# Exploring the interface of a minibinder against a DUF3793 protein

The target is a DUF3793 domain-containing protein from Bacillota.

Target sequence: MPLSAHEFERRLIFYASPTLTKLKVACMYNLNDLDDLEECIDYYNEILNKKDIYLKVLSIKGRSMIYVYQKEKLNKLCSCTQIQKIFKQYDYNCTSLETLIIDLQKRLNSNGFPHEIGLFLGYPMTDVLGFIEGRKHLSAGYWKVYSHVKNCQQTFDKYHKCTHELCKRFNQGESIEQICRYV

Starting minibinder sequence: MSKELLEYLKDELSFLISYSGDKLGNFMIDFGFYDKEDKKFYRLDSVEEEDEDGNVKKLKLLKLDEDGETSDSPDNIYYAIFDDDYNVTIIKQ

A model of the two together, with the target as the first chain:
């Protein structure tokens, strides 16, 4: 067990609970203050990969971001024809999810921020495009909403409730392995 | 907010705003900060002010408890204020 395991779990529960419980396709959050981050990533991947949940470190100009995703669900989403068209417009290699993530990593370290990143987080395509096109959003939560406001708000409420419940279990002494056992 | 987090936050926000500017908002809620000293999370909430060109001048941050709950109480609200060179000042409401 890595020295920073408890602090790694705390951040993971706080930011990734909807993904850990399969409600949300993926999430990303910053984590730059753990000395043994690579050990934590390896350790928790052995636990979470059994549940189809994957952890990957992405770099933004030398800063670390943790990408947490449901691999199979994300792969199916990114294989959708309409989403593939968007990736091709940005010159992504669409051969596999792995090549898509490699290209995202490259774009995160190039000129201009890759605002299509919302596709990697499972945001509705219309909301991703609404932001990219400079339209005025109608509401906001986990992302800026451009259509289907009521459905998105219900989804955000589920994410907040999920996060609250898992944070309480963690603060009462449950580990990630215990929390994720029956998901 | 601890001194350590305050300095880290200034550097991170200066980077984020200078790199992504007016486009910051679409994934902001996943971008947050943890204070090891007070054991609270801080999250980017909203863009409060922009200049004529859409450059962010003021961000609202919310403090969250250990269970991820917060409110609009002044005790939970901080502002990050950017100068023309994106140097950051953090103030509590």
């Amino acid at each position: 067990m890595p020295l920073s395991a408890h602090e790694f779990e705390r951040r993971l529960i706080f930011y990734a609970s909807p993904t850990l419980t399969k409600l949300k396709v993926a999430c990303m959050y910053n984590l730059n203050d753990l000395d043994d981050l690579e050990e934590c990533i390896d350790y928790y991947n052995e636990i979470l990969n059994k549940k189809d949940i994957y952890l990957k470190v992405l770099s933004i100009k030398g800063r670390s971001m943790i990408y947490v995703y449901q691999k199979e669900k994300l792969n199916k989403l990114c294989s959708c024809t309409q989403i593939q068209k968007i990736f091709k417009q940005y010159d992504y290699n669409c051969t596999s999810l792995e090549t898509l993530i490699i290209d995202l990593q490259k774009r995160l370290n190039s000129n201009g921020f890759p605002h299509e990143i919302g596709l990697f987080l499972g945001y509705p395509m219309t909301d991703v495009l609404g932001f990219i096109e400079g339209r005025k959003h109608l509401s906001a939560g986990y992302w800026k909403v451009y259509s289907h406001v009521k459905n998105c708000q219900q989804t955000f409420d589920k994410y907040h409730k999920c996060t609250h419940e898992l944070c309480k279990r963690f603060n009462q002494g449950e580990s990630i392995e215990q929390i994720c056992r029956y998901v | 907010m601890s001194k350590e987090l305050l300095e880290y936050l200034k550097d991170e926000l200066s980077f984020l705003i200078s790199y992504s500017g007016d486009k910051l908002g679409n994934f902001m809620i996943d971008f947050g900060f943890y204070d090891k000293e007070d054991k609270k999370f801080y999250r980017l909430d909203s863009v409060e002010e922009e200049d004529e060109d859409g450059n962010v001048k003021k961000l609202k941050l919310l403090k969250l408890d250990e269970d991820g709950e917060t409110s609009d109480s002044p005790d939970n609200i901080y502002y990050a204020i950017f100068d023309d060179d994106y140097n950051v000042t953090i103030i509590k409401q």

Every structure and change in binding described here is computed rather than measured.

## 1. R43A, D67Y and E69I

For the binder carrying R43A, D67Y and E69I, predicted association is strongly disfavored relative to the starting sequence, which remains the parent. The binder's loop residues D67 and E69 originally hydrogen-bond to target H164, and D67 also to N171, while binder R43 grazes target F14. The variant cannot be placed reliably, so damage to this polar network is only a possible cause.

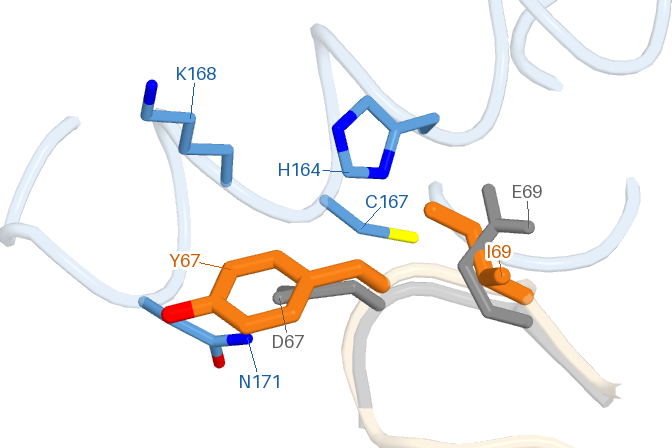
D67Y and E69I near target H164, K168 and N171, with old side chains gray, new ones orange and target residues blue. In every panel, a dashed line is a polar contact in that particular model; the text goes by what most predictions agree on, which may be fewer bonds.

## 2. D30E

With D30E, interaction with the target is predicted to be favored, and this variant becomes the parent sequence. The helical residue keeps its salt bridge to target K24, and now hydrogen-bonds to Y123 and packs against Y123 and Y142. Glutamate's extra methylene probably lets the same charge reach these tyrosines.

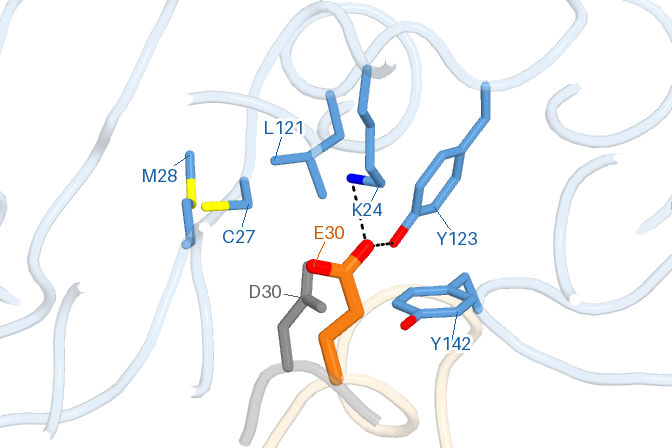
D30E beside target K24, Y123 and Y142.

## 3. F15Y, S20L and F33I

Once F15Y, S20L and F33I are introduced, the binder is predicted to bind far more loosely, so the parent stays. Position 15 loses target I60 and K61, keeping only R63. Position 33 loses its packing on target N30 and its backbone hydrogen bond to Y15. These losses plausibly outweigh the closer contact of binder L20 with target F113.

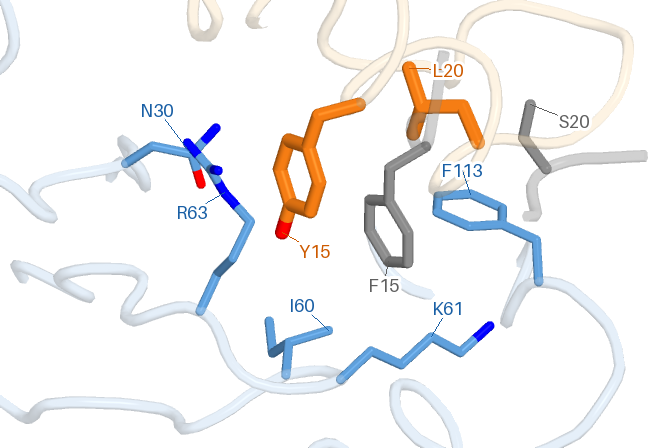
F15Y and S20L with target I60, K61, R63 and F113.

## 4. I29Y, F31I, R43K and L64Y

For the binder carrying I29Y, F31I, R43K and L64Y, computed association is strongly favored, and all four enter the parent sequence. Binder Y29 extends its coverage of target Y142, W143 and K144 to A140 and G141, as a broad ring can. Binder K43 settles against target F14, which position 64 still touches, while binder I31 gives up target N30 and M65. Wider packing may explain the gain, but no replacement is isolated.

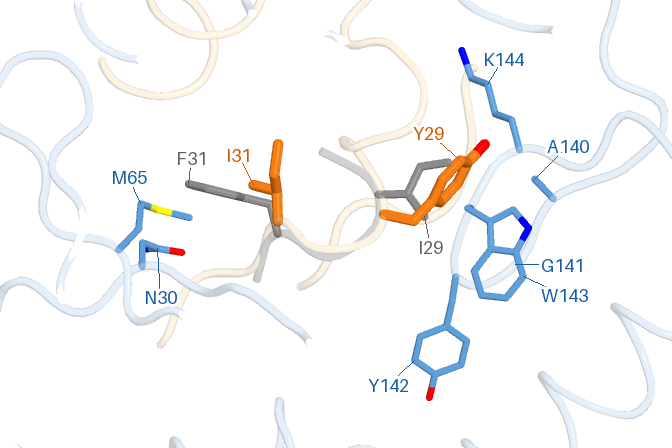
I29Y and F31I with target N30, M65 and A140 through K144.

## 5. G25Q, F33L, Y34I and Y64L

With G25Q, F33L, Y34I and Y64L, interaction is expected to be strongly disfavored, and the parent is kept. In the parent, the binder's F33 backbone bonds to target Y15, Y34 lies against target R10 and R11, Y64 meets target F14, and G25 makes little contact. No dependable arrangement emerges for the variant, leaving the cause unresolved.

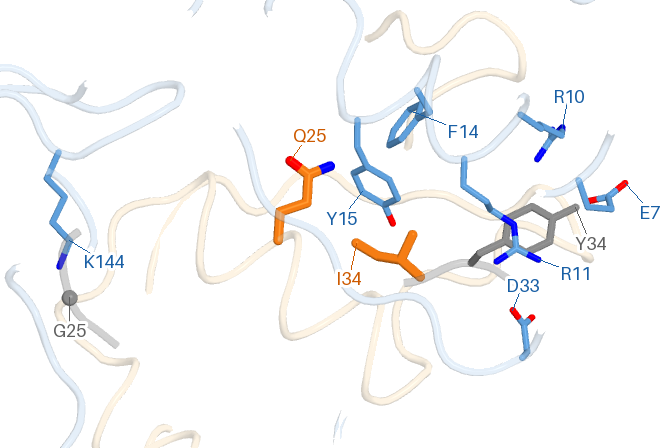
Y34I and G25Q overlaid on the parent's pose, near target R10, R11 and K144.

## 6. Y8L, Y19I, G25L and Y29D

Once Y8L, Y19I, G25L and Y29D are made, modelled binding is much as before, and the parent stands. Binder I19 retains only target K61, and positions 8 and 25 remain peripheral. Binder D29 trades much of the ring's packing for a salt bridge to target K144 and a hydrogen bond to the W143 backbone, which may compensate.

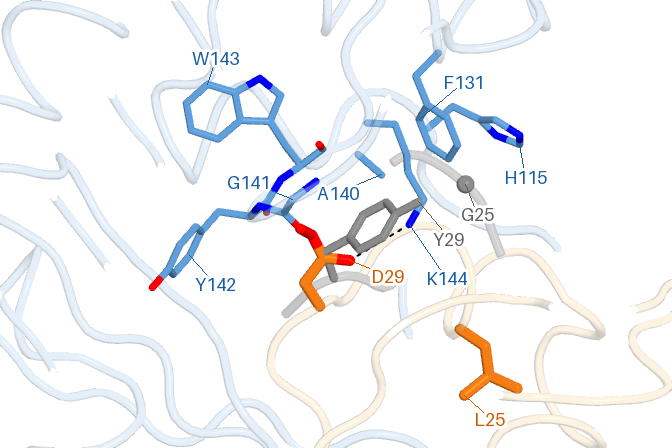
Y29D and G25L near target Y142, W143 and K144.

## 7. N26E, E30A, F33E and Y34I

For the binder carrying N26E, E30A, F33E and Y34I, predicted association falls far below that of the parent, which is retained. Alanine cannot reproduce binder E30's bonds to target K24 and Y123, and an acid at 26 might repel target D127. Both ideas are tentative, since the strand positions 33 and 34 also change and the variant's placement is uncertain.

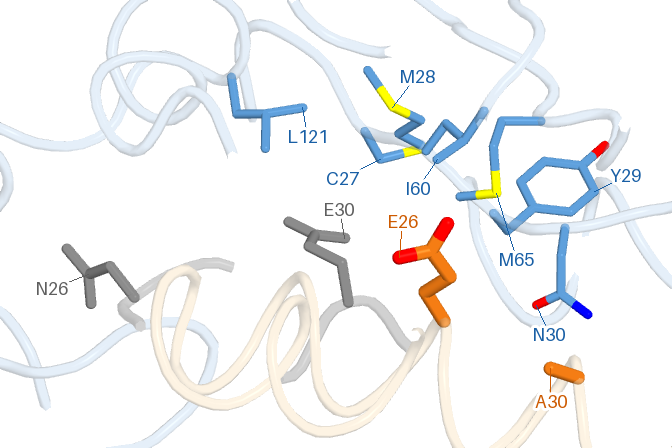
N26E and E30A overlaid on the parent's pose, with target M28, N30 and L121.

## 8. G25A, G32A, F41Y and N55K

With G25A, G32A, F41Y and N55K, interaction is predicted to be essentially unaffected, and none is carried forward. Binder A25 reaches target F113, and A32 shifts its backbone hydrogen bond from target N30 to Y15. Binder Y41 keeps target R11 and F14 but loses R10 and Y15, while position 55 has no lasting contact. Gains and losses may cancel.

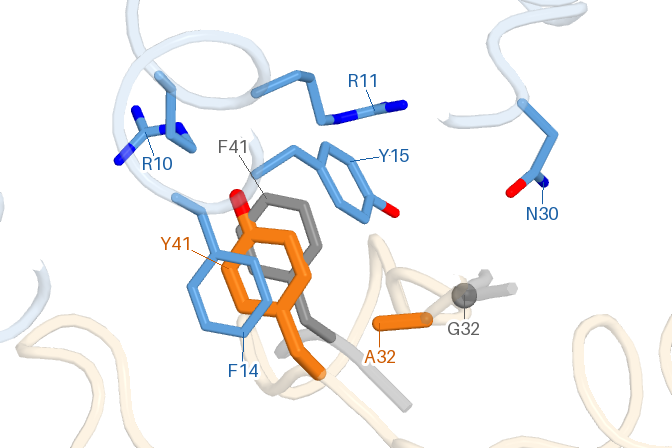
F41Y and G32A beside target R11, F14, Y15 and N30.

## 9. E30N, K39E, Y64F and E66Q

Once E30N, K39E, Y64F and E66Q are introduced, the binder is expected to bind about as before, leaving the parent unchanged. Binder N30 lacks the salt bridge but still bonds to target Y123 and adds the Y142 backbone, suggesting that a neutral polar group can serve. Binder F64 and Q66 preserve the old contacts, and position 39 has no steady partner.

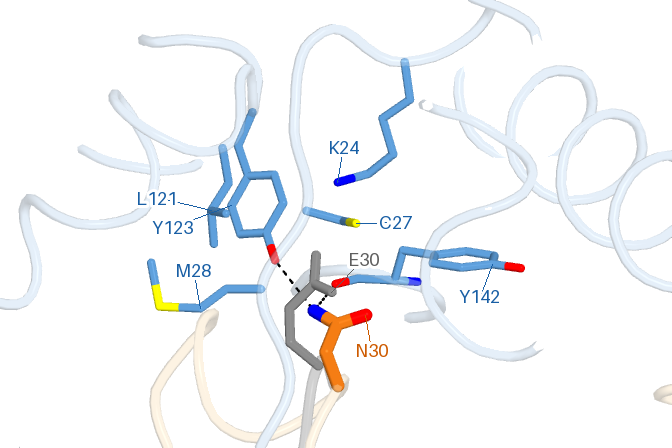
E30N with target K24, Y123 and Y142.

## 10. N26L, F27M and G32M

For the binder carrying N26L, F27M and G32M, modelled association is strongly disfavored, and the variant is set aside. Binder L26 and M32 both add packing, while M27 loses target M65 and L121. Leucine cannot make binder N26's hydrogen bonds to the target backbone at D127 and K144, a possible cost that this combination does not isolate.

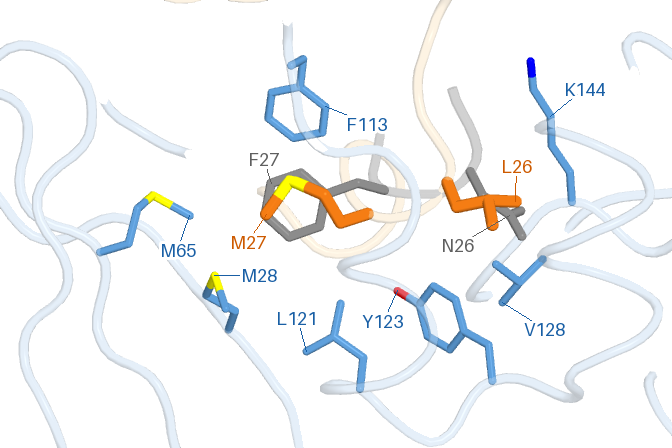
N26L and F27M among target M28, F113, Y123 and K144.

## 11. F27M

With F27M alone, predicted interaction is about the same, so the parent keeps phenylalanine. Methionine holds on to target M28, F113, I117 and L121, exchanging M65 for Y123. This hydrophobic pocket appears to accept a flexible chain as well as a ring, so F27M by itself is unlikely to explain variant 10.

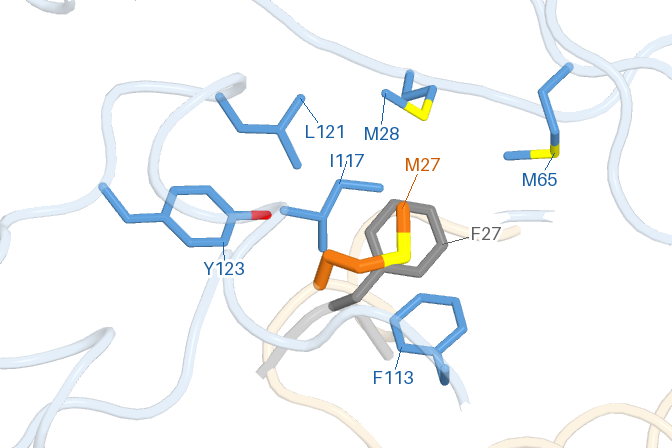
F27M amid target M28, F113, I117 and L121.

## 12. G32S

Once G32S is made, the binder is predicted to bind more loosely, and glycine stays. Serine packs against target Y15 and moves its backbone hydrogen bond there from target N30. Alanine does the same in variant 8 without a net penalty, so these contacts alone do not explain the decline.

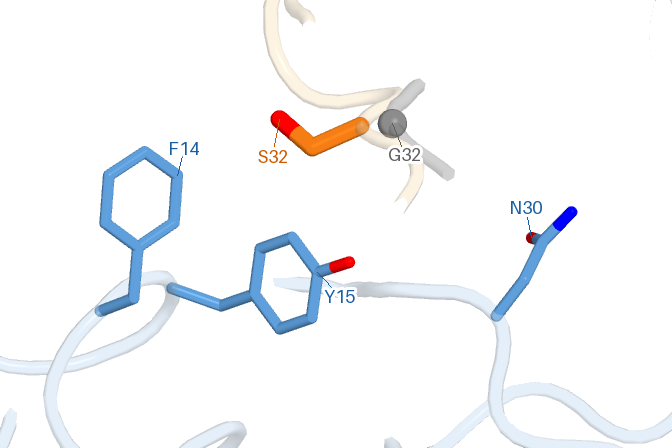
G32S near target F14, Y15 and N30.

## 13. G25S

For the binder carrying G25S, computed association is on par with the parent, which stays. Glycine only brushes target F131 and K144, whereas serine rests against F113. That small loop contact seems to bring little net benefit.

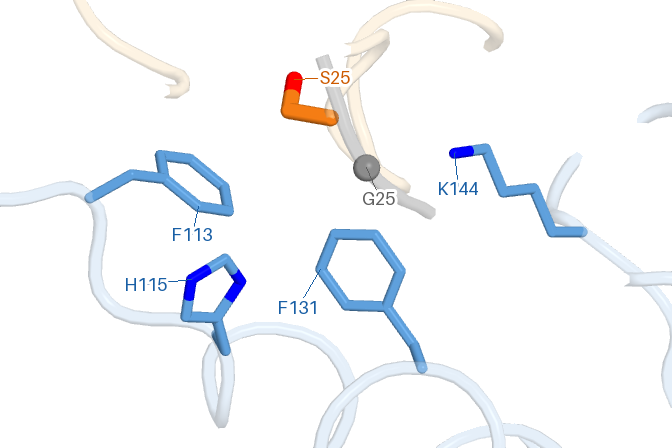
G25S with target F113, F131 and K144.

## 14. G25P, Y34L, E66L and E69K

With G25P, Y34L, E66L and E69K, interaction is expected to be largely unaffected, and the parent is retained. Binder P25 meets target F113, while L34 loses target R10 but keeps R11. Binder K69 touches target H164 without the former hydrogen bond. Position 66 bonds to target N171 through its backbone, which may explain why leucine is tolerated.

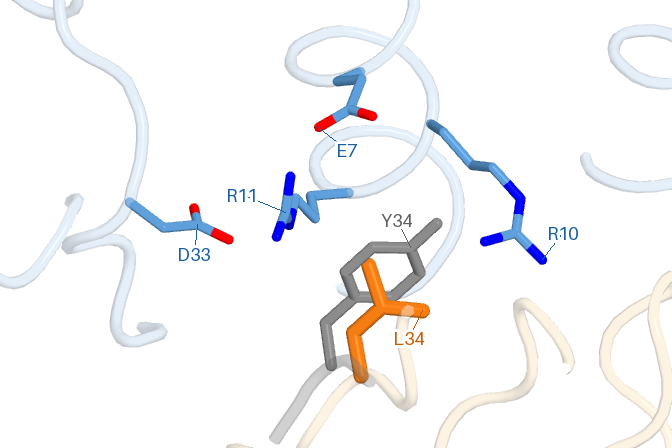
Y34L beside target R10 and R11.

## 15. S20H, D22G and L44I

Once S20H, D22G and L44I are introduced, the binder is predicted to bind more tightly, and this variant becomes the parent. Binder H20 packs against target F113 and H115, which serine only skims, while positions 22 and 44 make no steady contact before or after. The larger ring is a plausible contributor, though indirect effects of the other replacements remain possible.

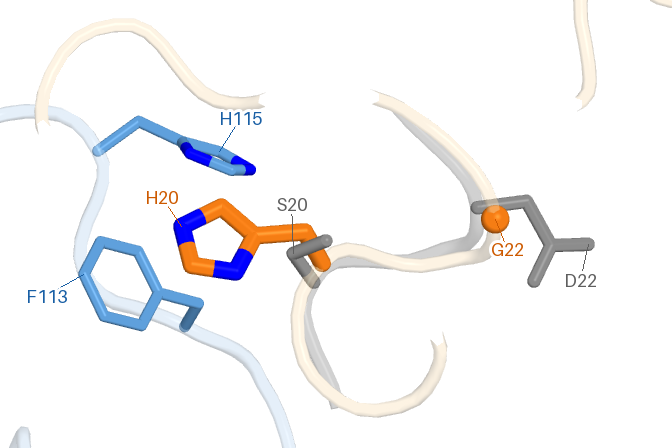
S20H and D22G with target F113 and H115.

## The resulting design

Variant 15 is the best overall, with predicted binding far better than the start. It carries S20H, D22G, I29Y, D30E, F31I, R43K, L44I and L64Y.

Final sequence: MSKELLEYLKDELSFLISYHGGKLGNFMYEIGFYDKEDKKFYKIDSVEEEDEDGNVKKLKLLKYDEDGETSDSPDNIYYAIFDDDYNVTIIKQ

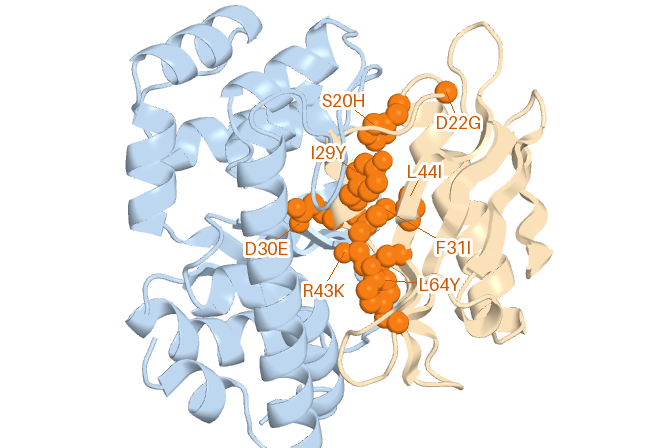
The final complex, with the target pale blue, the binder pale orange and side chains that differ from the start as orange spheres.

## What this target wants from a binder

The predictions favor a hydrophobic side chain, phenylalanine or methionine, at binder position 27 against target M28, F113 and I117. Position 30 suits a polar group that reaches target Y123, with glutamate preferred to aspartate.

The best design also uses rings at binder positions 15, 19 and 20 against target I60, K61 and F113, at 29 over the target's A140 to K144 loop, and at 41 and 64 against target F14. Binder N26 and D67 supply hydrogen bonds. Evidence for these comes from combined replacements, and aspartate may be an alternative at 29.

The predictions argue against serine in place of binder G32. They also suggest caution at binder F15, N26, F33 and D67, since every variant altering one of them fares far worse, though always alongside other changes. Extra packing alone, as at position 25, does not ensure tighter predicted binding.